Reshaping a minibinder against a SOCS box protein

Our target was a SOCS box domain-containing protein: MAQDWDWGHQKYQQVLRTCAQVPTVIEVLFNSYARLQVSEAWQEVIPEEIYQMHEPFYSSFFALAHTPRCLQHLCRCTIRKLLGQKCFHLVPQLPLPETLQNYLLLEPEGVLH

We started from this minibinder: QREFIFYLDADGNEISEREFLSQPPPKTRIRMRIELDDNGRTRTILEFRDSNGNVEVLEIEEQ

In silico complex, binder last:
Amino acid sequence: MAQDWDWGHQKYQQVLRTCAQVPTVIEVLFNSYARLQVSEAWQEVIPEEIYQMHEPFYSSFFALAHTPRCLQHLCRCTIRKLLGQKCFHLVPQLPLPETLQNYLLLEPEGVLH
Amino acid sequence: QREFIFYLDADGNEISEREFLSQPPPKTRIRMRIELDDNGRTRTILEFRDSNGNVEVLEIEEQ
Repeated sequence: MAQDWDWGHQKYQQVLRTCAQVPTVIEVLFNSYARLQVSEAWQEVIPEEIYQMHEPFYSSFFALAHTPRCLQHLCRCTIRKLLGQKCFHLVPQLPLPETLQNYLLLEPEGVLH
Repeated sequence: QREFIFYLDADGNEISEREFLSQPPPKTRIRMRIELDDNGRTRTILEFRDSNGNVEVLEIEEQ
């Protein structure tokens, strides 16, 4: 498909190229927003050996090119938006298990859903 | 206002702020800062420092 790529596409390619060996950065970035569109075309900027080194992550990441984000993630983004700039202060005070608090604070899991 | 900040080396290991700011080893270092504004909008700031002393900053804002 011939399409003009915009600034956003180039910016995300740069993040992927720079952080390919550090999927944690990519994971947290894409979990910070409800819907960042993943492009299959970005696979070409990930060296094959690095892709294989982090295969569960990259497999899940590129699956998002065709799959909506899971409901739990969308709820996380909604909760974070409602808490606003006090999110990092308020989440640890919520009467929730630590695992859910860490999830709301974007703790990396090694895969994207 | 509070922020969520990661300091990472190019291998994905967490490093200190001092280590992030020091004379770089041959690998890129990364700072990731996630901010929420008064309206709950997210802004992510990535800072890359490479072994040649180059600094690059990318900012991603909520749509």

Every structure and binding outcome here was computed, and none was measured.

The first variant changed binder Ala10 to Gly and Thr44 to Tyr. Ala10, in a loop, grazed target Gln21 and Val22, while Thr44, on strand 3, rested against target Leu29 and hydrogen-bonded to Tyr33. Applied to the starting design, the pair disfavored predicted binding. No reliable pose emerged, but tyrosine may have been too bulky for threonine's place.

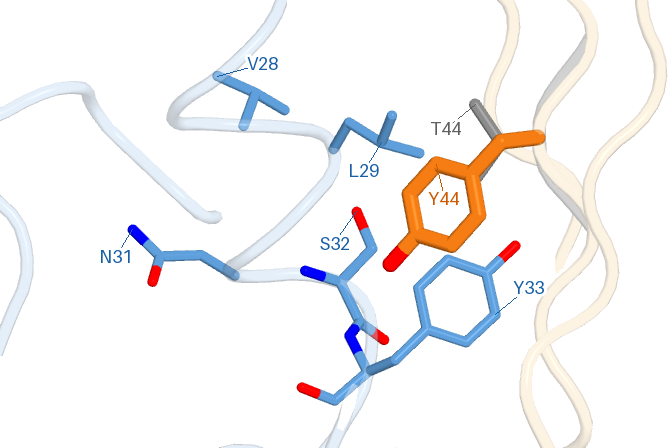
Thr44 to Tyr on the earlier pose, with the old side chain gray, the new one orange, and target residues including Leu29 and Tyr33 blue. Only one of the repeated predictions is pictured each time, with dashes for its possible hydrogen bonds; the description keeps to bonds found in a majority of the models.

Next came Leu36 to Ile and Asp37 to Glu, on strand 2. Leu36 lay against target Gly84 and Phe88, and Asp37 made a backbone hydrogen bond with target Gln85. Against the start, predicted binding was far weaker. The binder could not be placed confidently, so we cannot say why such conservative swaps cost so much.

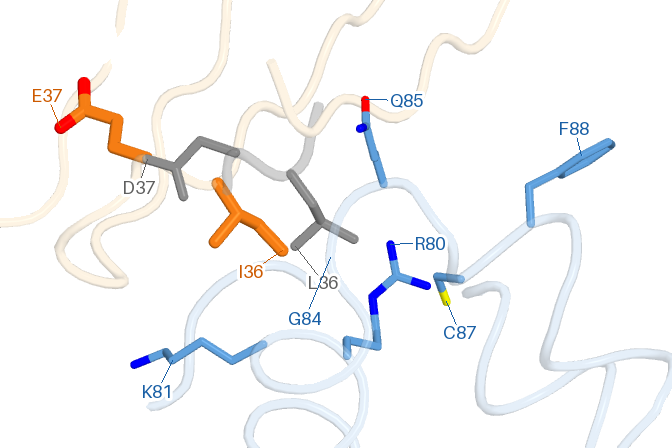
Leu36 to Ile and Asp37 to Glu, near target Gly84, Gln85 and Phe88.

Another variant paired Ala10 to Pro, near target Gln21 and Val22, with Glu62 to His, at a loop residue that leaned on target Tyr33. These swaps sharply reduced modelled binding and left no trustworthy pose. Proline may have strained its loop, or the glutamate may have been needed.

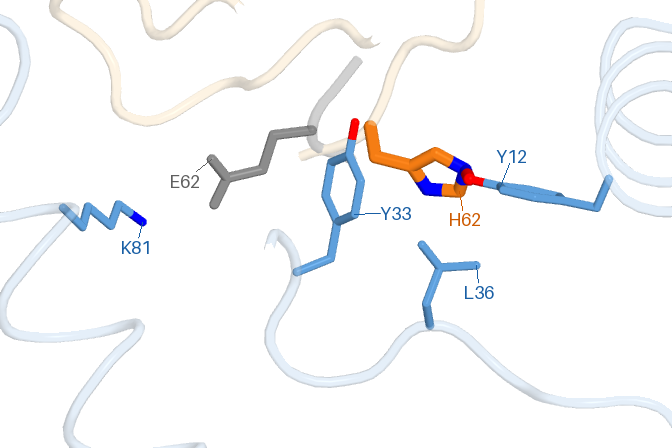
Glu62 to His, near target Tyr12 and Tyr33.

Then came Asp9 to Glu and Ala10 to Leu, at loop residues that both brushed target Val22. The pair was predicted to be roughly binding-neutral, and we kept the start. Both new side chains still only skimmed the target, which probably explains the tolerance.

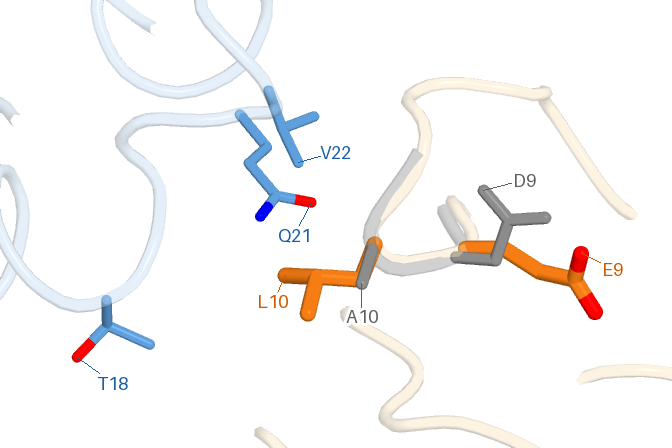
Asp9 to Glu and Ala10 to Leu, near target Thr18, Gln21 and Val22.

The next swaps were Leu46 to Val and Glu61 to Arg. Leu46, on strand 3, touched target Val15 and Val25, while Glu61, on strand 4, grazed target Tyr33. Compared with the start, predicted binding was far stronger, and this became the best design so far. Val46 kept only Val15, and Arg61 still grazed Tyr33. But the binder shifted, bringing its Phe4, Phe6 and Leu8 onto target Val28, Val25 and Thr18, respectively. That reseating of strand 1 may explain the gain, though neither swap can be credited alone.

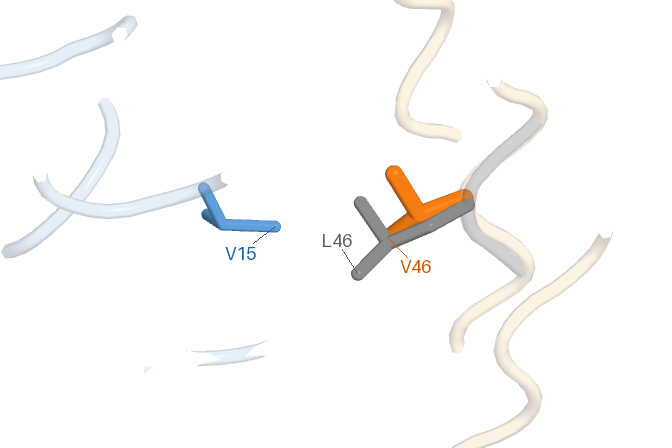
Leu46 to Val beside target Val15, with the old binder laid onto the new pose.

On that background came Glu3 to Asp and Phe48 to Met. Glu3 skimmed target Phe88, while Phe48, on strand 3, covered target Lys11, Gln14 and Val15. In this binder, the pair reduced expected binding. Asp3 made no lasting contact and Met48 kept only Gln14, suggesting that a broad ring covered this helical surface better than a flexible chain.

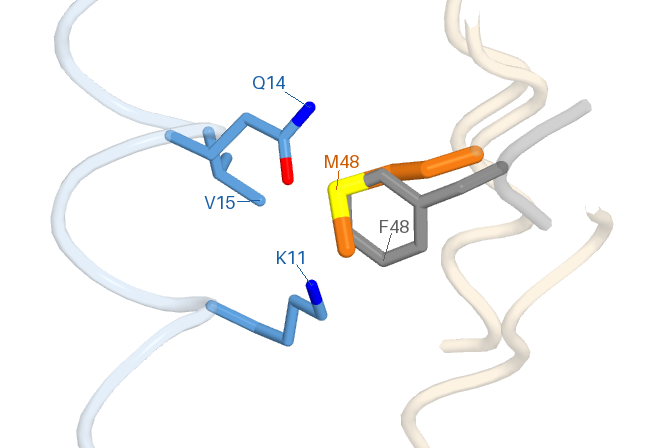
Phe48 to Met, with target Lys11, Gln14 and Val15.

We then saw Glu3 to Leu, again near target Phe88, with Asp38 to Thr, at a loop residue hydrogen-bonded to target Gln85. Applied to the best design so far, they strongly disfavored predicted binding. There was no dependable pose, though losing aspartate's hydrogen bond is a plausible cause.

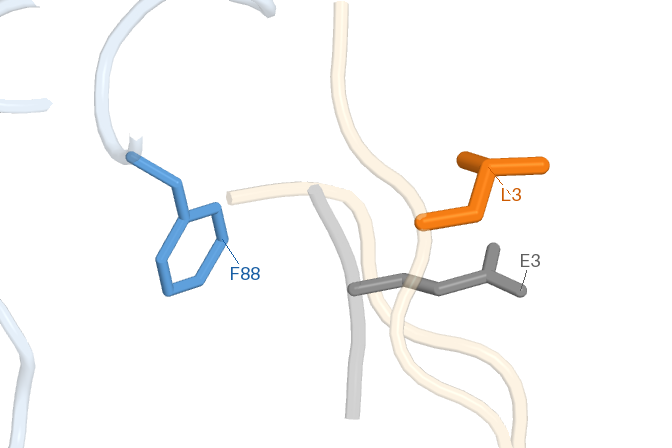
Glu3 to Leu on the earlier pose, beside target Phe88.

Next were Phe4 to Tyr and Leu36 to Gln. Phe4 sat against target Val28 and Leu106, while Leu36 touched target Gly84 and bonded through its backbone to Gln85. Versus the best design so far, computed binding was weaker. In a shifted pose, Tyr4 moved to target Phe88, and Gln36 hydrogen-bonded to the target backbone at Arg80 and Gly84. The new polar contacts apparently did not repay the disturbed hydrophobic packing.

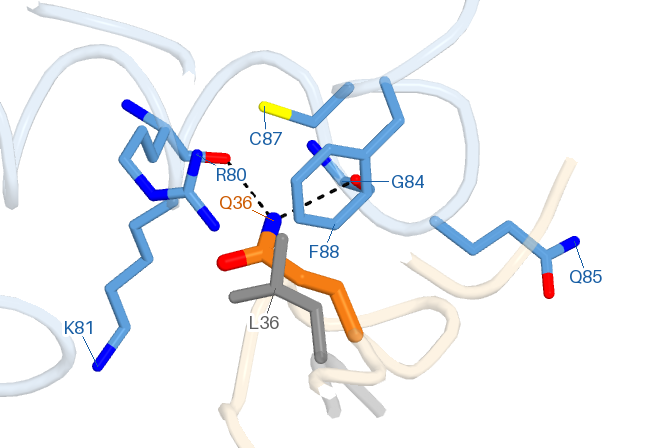
Leu36 to Gln, among target Arg80, Gly84, Gln85 and Phe88.

Another variant changed Asp11 to Gln and Val46 to Met. Asp11, in a loop, brushed target Thr18 and Gln21, and Val46 rested on target Val15. Together the swaps boosted predicted binding, and both were carried forward. Met46 kept Val15, and the Gln11 backbone hydrogen-bonded to Gln21. The pose shifted, and binder Arg2 gained contact with target Phe88, a hydrogen bond to the Leu105 backbone and a salt bridge with Glu107. So the benefit may have arisen largely away from the swaps themselves.

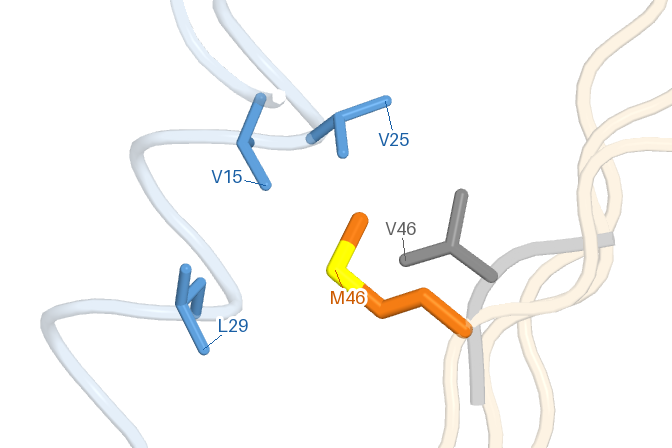
Val46 to Met near target Val15, Val25 and Leu29, with the old binder laid onto the new pose.

From there came Phe48 to Ile and Ile60 to Trp. Phe48 now covered target Thr18 and Cys19, and Ile60, on strand 4, nestled among target Lys11, Leu29 and Tyr33. Against the new best design, predicted binding was far weaker. Trp60 added target Tyr12 and Val15, but Ile48 lost Cys19, and binder Arg2 lost its hydrogen bond and salt bridge. Accommodating the large ring may have unsettled distant contacts.

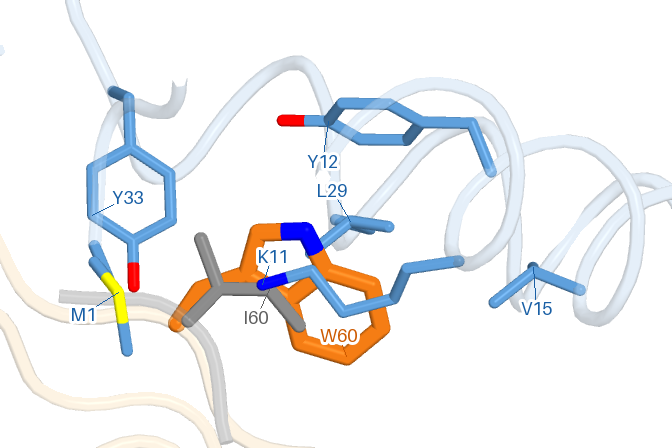
Ile60 to Trp, among target Lys11, Tyr12, Val15, Leu29 and Tyr33.

Ile60 to Gln, at that same site, came with Asp37 to Asn, at a residue now only grazing target Gln85. The pair heavily disfavored modelled binding. The binder shifted, Gln60 reached target Trp5, Asp6 and Trp7, and both it and binder Met32 lost target Leu29. A polar amide probably suited that greasy patch poorly.

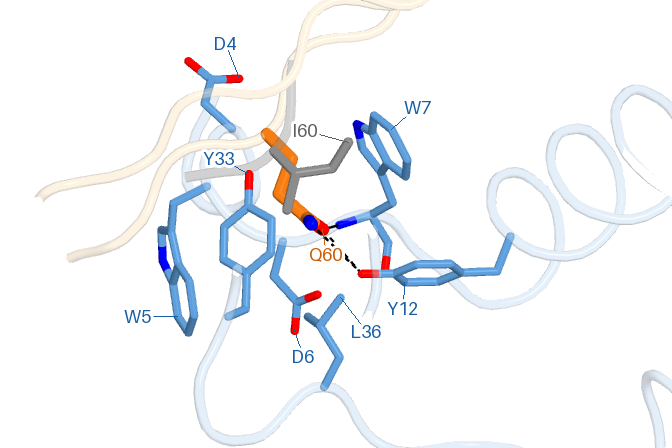
Ile60 to Gln, with target Trp5, Asp6, Trp7, Tyr12 and Tyr33.

Then came Thr44 to Phe and Leu58 to Lys. Thr44 still touched target Leu29 and hydrogen-bonded to Tyr33, while Leu58, on strand 4, lay along target Lys11 and Gln14. Relative to the best design so far, expected binding was much weaker, with no credible pose. The ring may have crowded Tyr33, or the new lysine may have repelled Lys11.

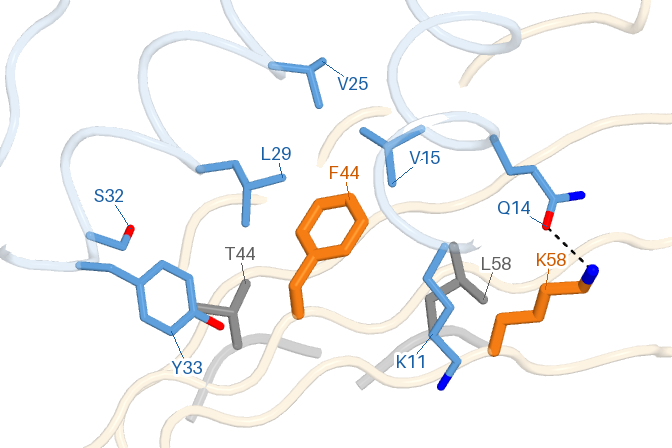
Thr44 to Phe and Leu58 to Lys, with target Lys11, Gln14, Leu29 and Tyr33.

Thr44 to Ile, again beside target Leu29 and Tyr33, came with Glu14 to Leu, at a loop residue resting on target Val22. These swaps greatly reduced predicted binding. Leu14 made no steady contact, and Ile44 kept its packing but lost the hydrogen bonds to Tyr33. Isoleucine is branched like threonine but lacks its hydroxyl, so that group may matter, although no variant isolated it.

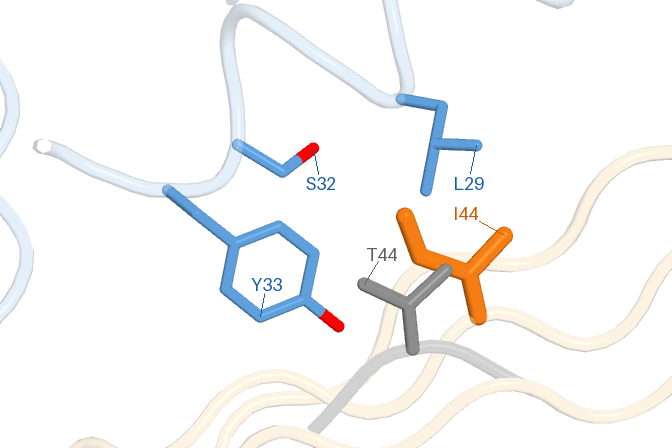
Thr44 to Ile, with target Leu29, Ser32 and Tyr33.

Next were Arg61 to Ala and Glu62 to Tyr. Arg61 skimmed target Tyr33, and Glu62 pressed against it. Applied to the best design so far, the pair strongly disfavored computed binding. Ala61 still skimmed Tyr33, but Tyr62 lost hold, and binder Arg2 lost its anchoring contacts. Together with the earlier histidine, this hinted that position 62 preferred glutamate.

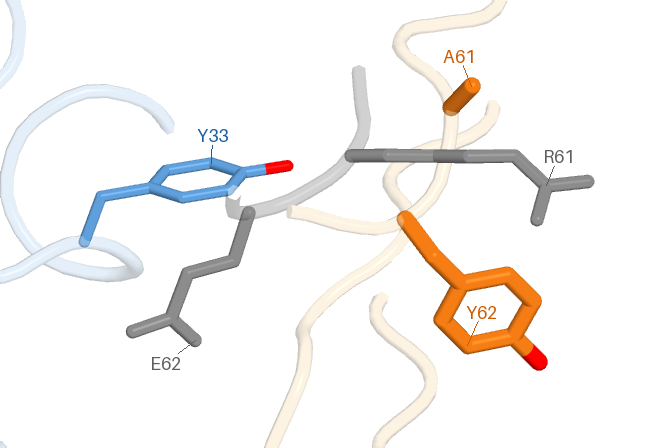
Arg61 to Ala and Glu62 to Tyr, beside target Tyr33.

Another variant changed Phe6 to Leu and Ile30 to Leu. Phe6, on strand 1, spanned target Val22, Thr24 and Val25, while Ile30, on strand 2, grazed target Cys19. Against the best design so far, predicted binding was far weaker. Leu30 gained target Val25, but Leu6 had no stable contact, and binder Arg2 again came loose. Leucine probably lacked the ring's reach.

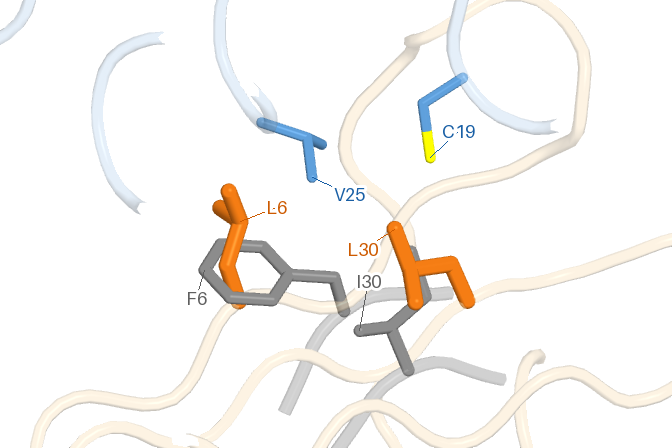
Phe6 to Leu and Ile30 to Leu near target Cys19 and Val25, with the old binder laid onto the new pose.

Then came Met32 to Val and Leu58 to Pro. Met32, on strand 2, lay on target Val28 and Leu29, and Leu58 on target Lys11 and Gln14. In this binder, the swaps sharply reduced modelled binding. Both new residues made only glancing contact. Valine was probably too short, and proline may have distorted its strand.

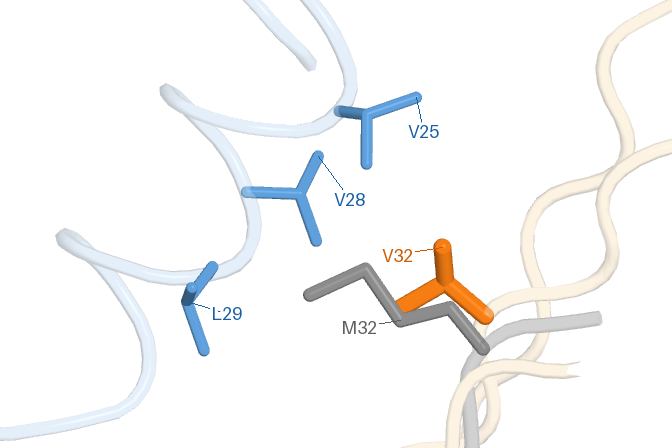
Met32 to Val, with target Val25, Val28 and Leu29.

The best design overall carried Gln11, Met46 and Arg61, and was predicted to bind far better than the start, with a confidently modelled interface: QREFIFYLDAQGNEISEREFLSQPPPKTRIRMRIELDDNGRTRTIMEFRDSNGNVEVLEIREQ

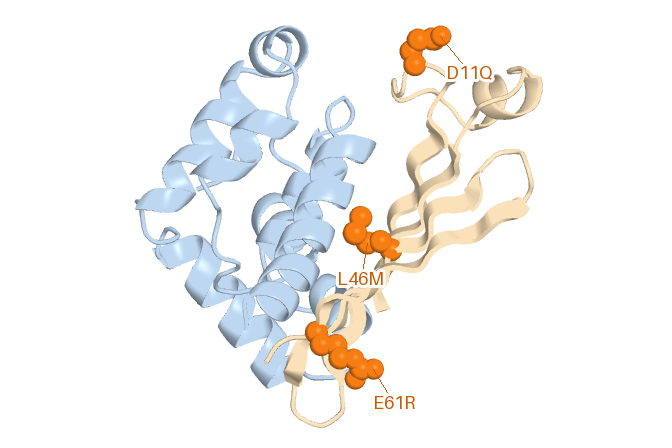
The final complex, with the target pale blue, the binder pale orange and the side chains that differ from the start as orange spheres.

So what did this target want? With swaps always paired, the lessons are inferences. The predictions favored a hydrophobic sheet against the target's helices: aromatic rings at binder positions 4, 6 and 48, a long nonpolar chain at 32, and aliphatic side chains at 34, 36, 58 and 60. Position 46 accepted valine or methionine against target Val15. Around that core, they favored binder Thr44 and Glu62 at target Tyr33, binder Asp38 at target Gln85, and binder Arg2 at target Glu107. They disfavored variants that trimmed Phe6, Met32 or Phe48, put larger side chains at 44 or 60, or brought polar groups or proline into the hydrophobic face, even when the new residue gained contacts of its own.